The target was the mRNA-degrading endonuclease RelE of the RelBE toxin-antitoxin system.

Target sequence (residues cited without a prefix): MSEWDWELTDTARRDFDGLDEHARDRIASKLNEIVTDEWRDPPDHLEPLQGTPHQKLRVGPFRLGCRTDRTEHVLYVLRIRKRGGDAYRSDDD

Starting antibody Fv (heavy chain H:, light chain L:, each numbered sequentially): VH: QVQLVQSGAEVKKPGASVKVSCKASGYTFTYSNMHWVRQAPGQGLEWMGYIDLDWGRTSYHQNFKDRVTMTRDTSISTAYMELSRLRSDDTAVYYCARIGWRDYLGVGMDIWGQGTTVTVSS VL: DIVMSQSPSSLSASVGDRVTITCKSSQSLYDDLFLGNRLAWYQQKPGKSPKLLIYWASKRESGVPDRFSGSGSGTDFTLTISSLQPEDFATYYCQQSLNGITFGQGTKLEIK

The predicted pose of the binder on its target:
Amino acid sequence: MSEWDWELTDTARRDFDGLDEHARDRIASKLNEIVTDEWRDPPDHLEPLQGTPHQKLRVGPFRLGCRTDRTEHVLYVLRIRKRGGDAYRSDDD
Amino acid sequence: QVQLVQSGAEVKKPGASVKVSCKASGYTFTYSNMHWVRQAPGQGLEWMGYIDLDWGRTSYHQNFKDRVTMTRDTSISTAYMELSRLRSDDTAVYYCARIGWRDYLGVGMDIWGQGTTVTVSS
Amino acid sequence: DIVMSQSPSSLSASVGDRVTITCKSSQSLYDDLFLGNRLAWYQQKPGKSPKLLIYWASKRESGVPDRFSGSGSGTDFTLTISSLQPEDFATYYCQQSLNGITFGQGTKLEIK
């Protein structure tokens, strides 16, 4: 039985809390989709970063730095960044 | 103590295969990727590829992808690199190296095996 | 592959000298997700495995003497040894890890 959860590190939590509600809902919905997928393991949804043990996930204009832990069944979100550096655009309401 | 210990030197004929082992101790084996790097005599370092030790997924440099297989056995904390159809220019020291992890950041190859000399001669 | 070019290929220097080795990449090494340059420096002595000196362009690895420092960003990076010691005789490599792994060709440092 594959019971996956996702978690934000302290840095990712701060990134997440800095987003508007629509962006937060969109990101959480995608993460929930990944960890509840009965057919694919979490890494199948992610792009590996070859120089580190990290993965990347795109959610609309956002990129999430991620790491999976197969033993603990946790998808860790390490960072959330909007494309183009620190600036955020308002999402459609 | 964190270390990577590799199997001993190998002498092979052209056309043969070699399989090098790399046993980890002192840290949680699956928390890092294992990279393989070789160095021909008098030459620089050449990256061959890596294996994700948690999932077993691999990524090989295009120069080796048709001849290299990287595997692991998590029950004995050991990674393997097998290179087939050996040529004389495969003579080199082969290293395993882990990518270190501090905070959120991969830091670089902070722990290297001692190297395994593979000599390919007729 | 991202190409890494080191200069010089070799140099000789005296104990106490300030030594600078440069590394240039064919494209920017800046990781705008994790906010840093994915560039490392290694020291390798004859018959030994490489040893990590500097990561993220400027962060010194634990146990590395403070005479070693890294600087630079984007495509241009520098390793500096502020006061060369006899044990610093070695070959030095830069390495990118933004997209795959590529090493520079190495810089051989000989002590006079």

All structures and binding outcomes were computed predictions of the interface and its quality, and none was tested experimentally.

## Step 1: CDR-L1 and CDR-L3

L:L33D + L:F34Y + L:G100N was expected to hurt binding relative to the starting design, which remained the parent. L:L33 had rested against K56, R63, L64, G65 and R81; aspartate formed salt bridges with K56, R58, R63 and R83 but left L64, G65 and R81. The ring at L:34 moved from H54, G65, L78 and R79 to L49, while L:N100 hydrogen-bonded to Q50. The new polar contacts apparently did not repay the lost packing.

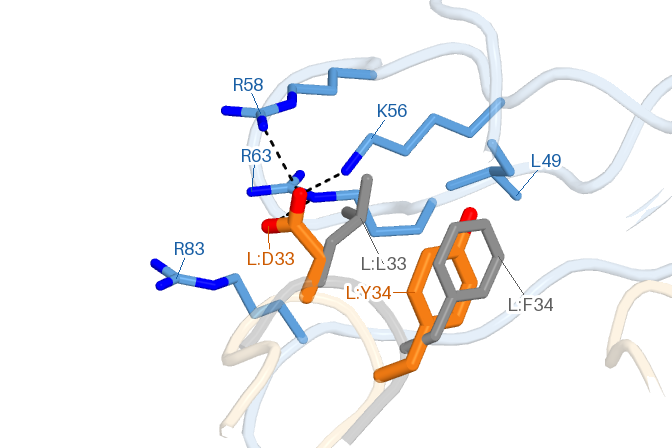
L:L33D and L:F34Y near L49, K56, R58, R63 and R83, with the parent laid onto the new pose (old side chains gray, new orange, target blue). In every panel, a dashed line is a polar contact in that particular model; some don't hold up in repeat predictions, and the text doesn't count them.

## Step 2: CDR-H3 and the light chain

H:W101Q + H:L105H + L:F34D + L:S97F gave what was expected to be a weaker binder, and was discarded. Glutamine kept the tryptophan's contact with P53 but not with H54 or R67, and L:D34 found no lasting partner. Contacts at the other two sites were unchanged, suggesting that removing the aromatic rings was costly.

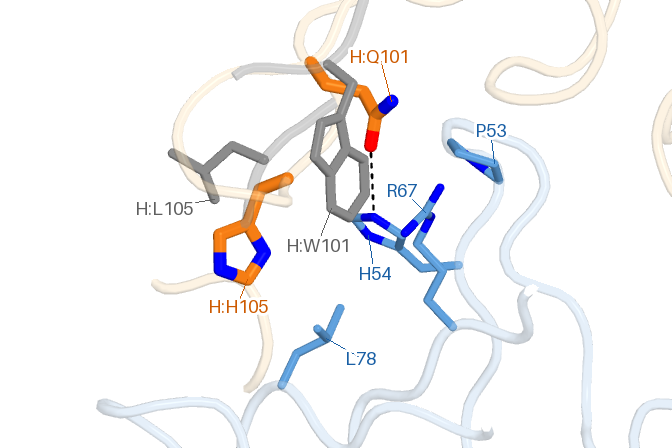
H:W101Q and H:L105H with P53, H54, R67 and L78.

## Step 3: Along CDR-H3

With H:G100F + H:R102H + H:Y104F + H:L105E, the design was expected to be a far stronger binder and became the parent. H:F104 retained T9 and L78 and added Y76, although its backbone hydrogen bond to H54 disappeared. The other three new residues made no steady contact; elsewhere, H:D52 gained a salt bridge with R67. Phenylalanine may have suited the largely nonpolar patch better than tyrosine, but no mutation was isolated.

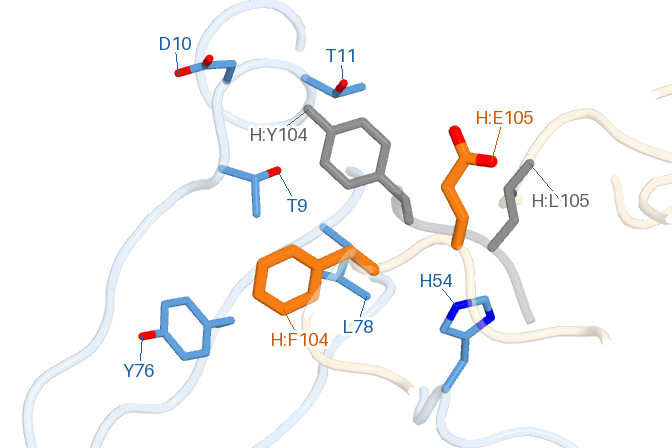
H:Y104F and H:L105E near T9, H54, Y76 and L78.

## Step 4: CDR-H2 and L:34

H:Y50H + H:D54E + H:W55F + L:F34Q was expected to hurt greatly and was dropped. The variant could not be placed reliably on the target, so its contacts were unknown. In the parent, H:W55 lay against W4, D41, P43 and R70 and hydrogen-bonded to T68. Phenylalanine lacks the indole's size and hydrogen-bond donor, a plausible cost alongside the loss of the L:F34 ring.

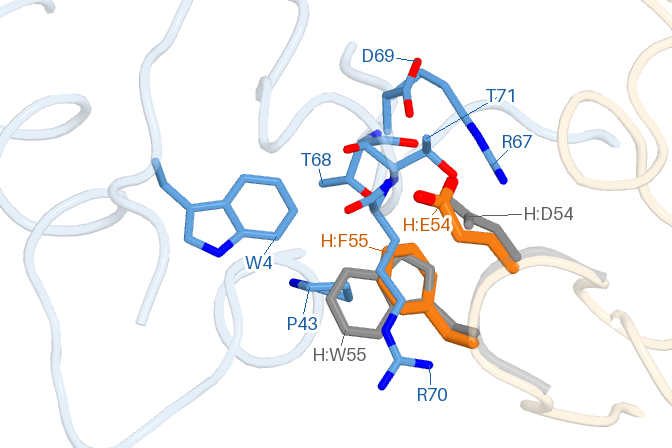
H:W55F and H:D54E laid onto the parent's pose, near W4, P43, T68 and R70.

## Step 5: Position H:106

The single mutation H:G106K was expected to help and was carried forward. Glycine had grazed P53 and H54, lysine only brushed P53, and H:Y31 lost its hydrogen bond and packing with D69. These contacts did not explain the gain.

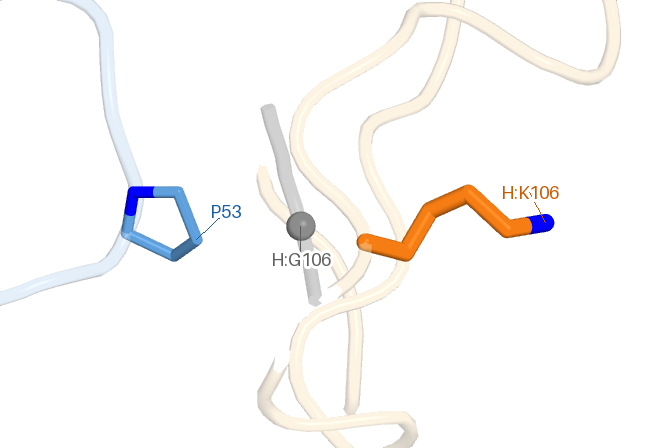
H:G106K beside P53.

## Step 6: Glutamate at L:33

The L:L33E variant was expected to be a weaker binder, so the parent stood. Glutamate paired with K56 but gave up L64, G65 and R81, and neighbouring L:D32 lost its salt bridge to R63. Despite its positive charges, this patch seemed to prefer a hydrophobic side chain, consistent with step 1.

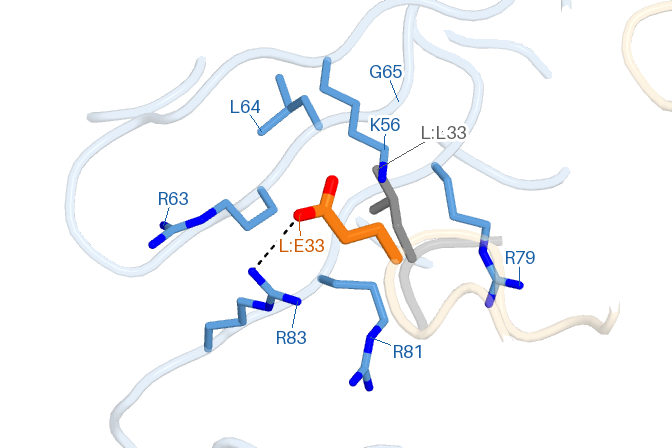
L:L33E among K56, R63, L64, G65 and R81.

## Step 7: The middle of CDR-H3

H:W101Q + H:D103G + H:F104Y was expected to produce a much weaker binder and was not kept. Of the tryptophan's partners, P53, R67 and D69, glutamine held only R67. H:Y104 came away from T9, Y76 and L78, while H:103 had no stable contact before or after. Tyrosine had reached T9 and L78 in the starting design, so its detachment probably depended on the surrounding loop.

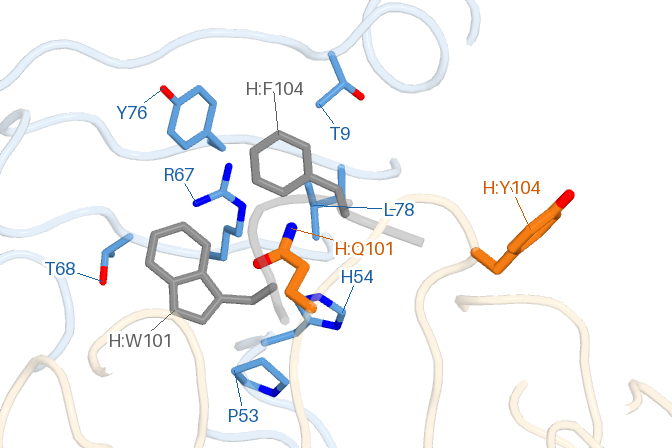
H:W101Q and H:F104Y with T9, P53, R67, Y76 and L78.

## Step 8: CDR-H1, CDR-H3 and CDR-L3

Together, H:N33F + H:H35G + H:F104H + L:S97G were expected to hurt severely, leaving the parent unchanged. H:G35 lost the histidine's contact with G51, and the more polar ring of H:H104 kept Y76 and L78 but not T9. Either loss could have contributed, whereas H:33 and L:97 kept the same neighbours.

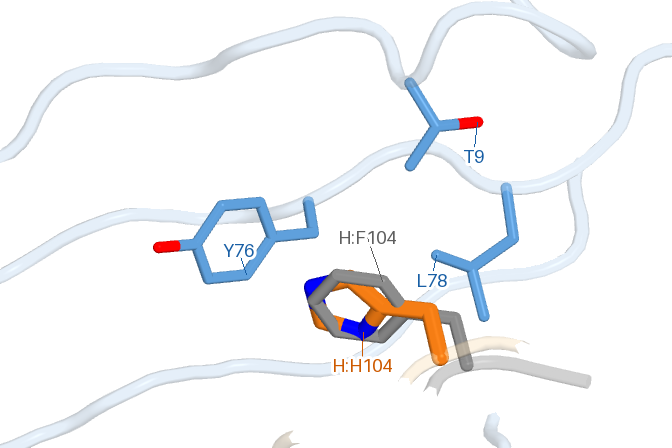
H:F104H beside T9, Y76 and L78.

## Step 9: CDR-H2, CDR-H3 and CDR-L3

The H:D54Y + H:W101I + H:H102V + L:I101T variant was expected to be a far weaker binder and was set aside. In the parent, H:D54 had engaged R70, H:W101 had covered P53, R67 and D69, and L:I101 had met G51. No dependable model of the new complex emerged, leaving the cause unresolved.

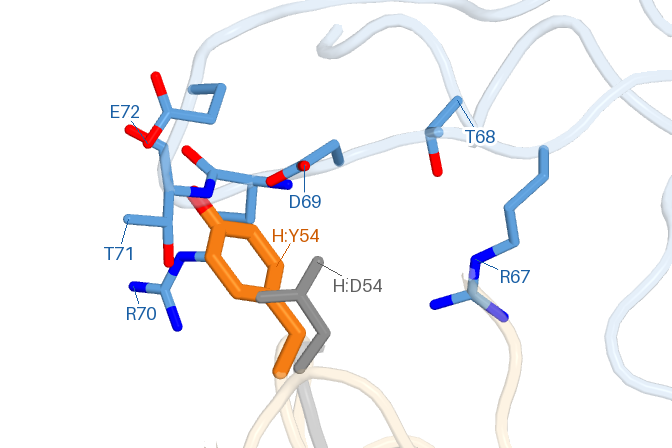
H:D54Y superimposed on the parent's pose, beside R67 through E72.

## Step 10: Positions H:31, H:50 and L:38

H:Y31K + H:Y50H + L:R38H was expected to make little difference and was not adopted. H:K31 formed salt bridges with D69 and E72, and H:H50 traded contact with G51 for packing and a hydrogen bond at Q50. However, L:H38 lost the arginine's hydrogen bond to H54 and scarcely reached T52. Gains and losses may have cancelled.

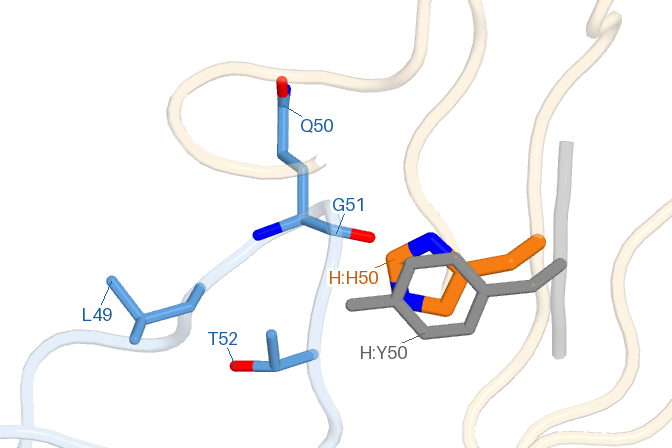
H:Y50H beside L49, Q50, G51 and T52.

## Step 11: Positions H:54, H:107 and L:38

From H:D54Q + H:V107P + L:R38K a weaker binder was expected, and the parent was retained. H:Q54 removed a negative charge near D69 and added a hydrogen bond to the T68 backbone, while H:107 stayed peripheral. L:K38 lost T52 and H54, and the H:D52 salt bridge to R67 disappeared, perhaps outweighing the relief of repulsion.

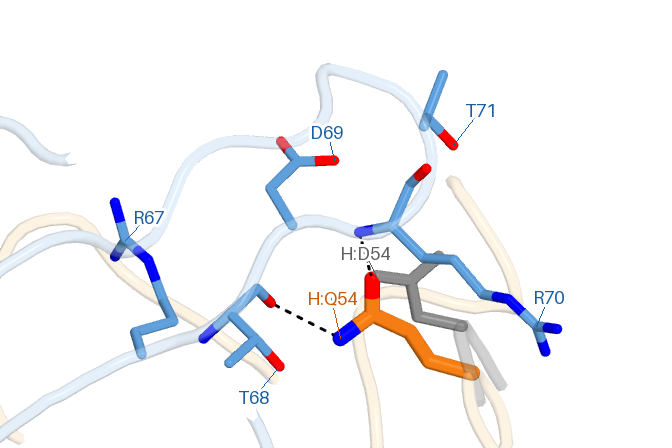
H:D54Q beside R67 through T71.

## Step 12: CDR-H2 with H:104 and L:99

H:D52S + H:S59Y + H:F104M + L:N99H was expected to hurt and was rejected. H:S52 could not form the salt bridge to R67, and H:Y59 replaced a hydrogen bond to Q50 with packing against P48 and Q50. Methionine at H:104 touched only Y76, and L:99 remained marginal. Both lost charge pairing and reduced nonpolar coverage were plausible causes.

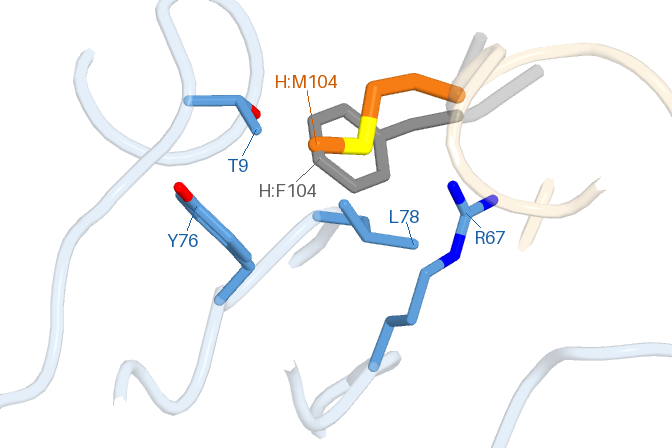
H:F104M with T9, R67, Y76 and L78.

## Step 13: CDR-H3 and L:97

H:H102R + H:K106H + L:S97N was expected to yield a stronger binder, which became the parent. Where histidine had only skimmed D69 and Y76, H:R102 formed a salt bridge and a hydrogen bond, respectively. H:D54 also paired with R67, while H:H106 and L:N97 made little or no contact. Arginine offered the likeliest explanation, but it was not tested alone and had lacked these contacts in the starting design.

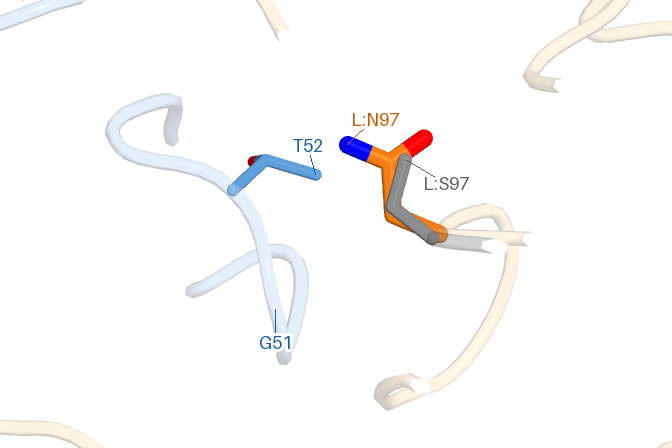
L:S97N near G51 and T52.

## Step 14: Leucine at L:34

On its own, L:F34L was expected to hurt, and phenylalanine stayed. The ring had spanned H54, G65, L78 and R79, whereas leucine reached only H54. Hydrophobicity alone thus seemed insufficient without a broad, flat side chain.

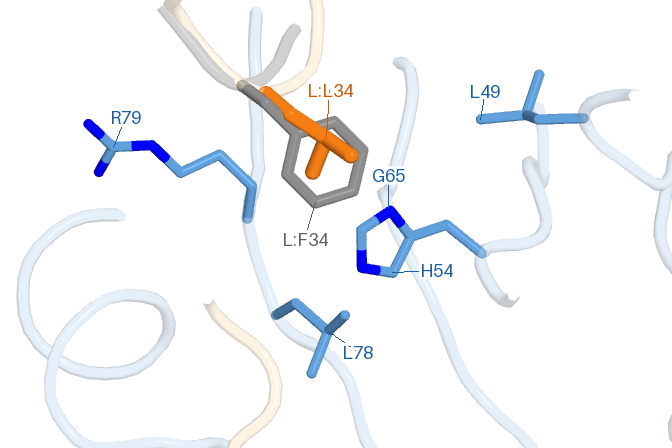
L:F34L with L49, H54, G65, L78 and R79.

## Step 15: Proline at L:33

With L:L33P, the design was expected to be a much weaker binder and was abandoned. All of the leucine's contacts vanished, as did the L:D32 salt bridge to R63 and the bonds from H:R102 to D69 and Y76. Proline's constrained backbone may have reshaped CDR-L1 and shifted the wider interface.

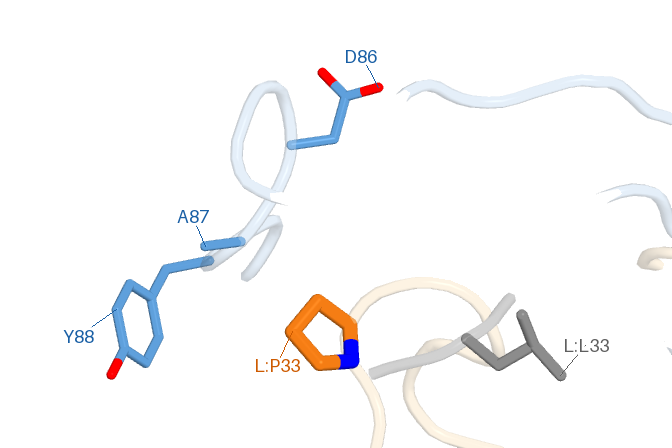
L:L33P with D86, A87 and Y88, the parent laid onto the new pose.

## Step 16: Lysine at H:101

H:W101K was expected to hurt markedly and was not carried forward. Lysine kept P53 and made a backbone hydrogen bond to H54 but lost R67 and D69, and both H:D52 and H:D54 lost their salt bridges to R67. The indole may have helped position R67, which a positive side chain would tend to repel.

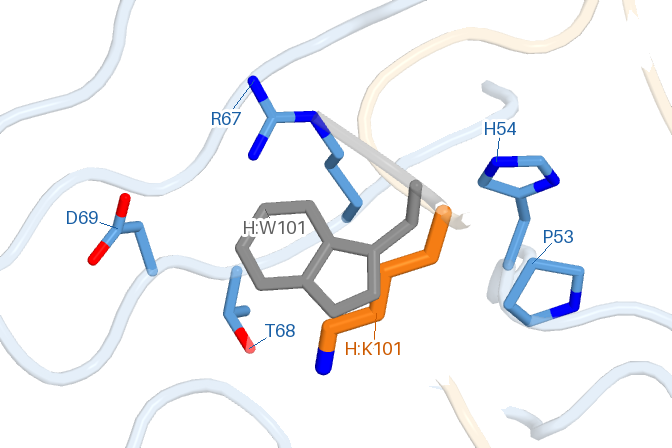
H:W101K among P53, H54, R67, T68 and D69.

## The resulting design

The best design arose in step 13, built on steps 3 and 5, and was expected to be a far stronger binder than the start. Its net mutations were H:G100F + H:Y104F + H:L105E + H:G106H + L:S97N, with H:102 restored to arginine.

Final sequence: VH: QVQLVQSGAEVKKPGASVKVSCKASGYTFTYSNMHWVRQAPGQGLEWMGYIDLDWGRTSYHQNFKDRVTMTRDTSISTAYMELSRLRSDDTAVYYCARIFWRDFEHVGMDIWGQGTTVTVSS VL: DIVMSQSPSSLSASVGDRVTITCKSSQSLYDDLFLGNRLAWYQQKPGKSPKLLIYWASKRESGVPDRFSGSGSGTDFTLTISSLQPEDFATYYCQQNLNGITFGQGTKLEIK

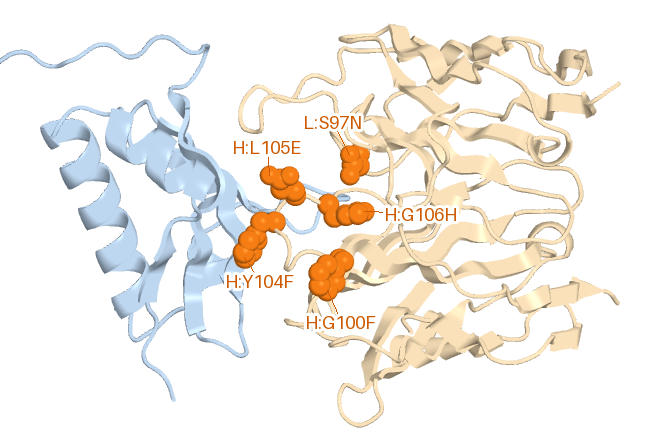
The final complex, with the target pale blue, the binder pale orange and side chains differing from the start as orange spheres.

Against RelE, the predictions favored hydrophobic packing flanked by charge pairs. Single mutations gave the clearest support to leucine at L:33 against K56, R63, L64, G65 and R81, phenylalanine at L:34 against H54, G65, L78 and R79, and tryptophan at H:101 against P53, R67 and D69. Combined mutations pointed less directly to phenylalanine at H:104 beside T9, Y76 and L78, tryptophan at H:55 beside W4 and P43, aspartate at H:52 facing R67, and arginine at H:102 facing D69. The predictions disfavored acids or proline at L:33 and smaller or more polar replacements for these aromatic residues, and new salt bridges did not appear to compensate when that packing was lost.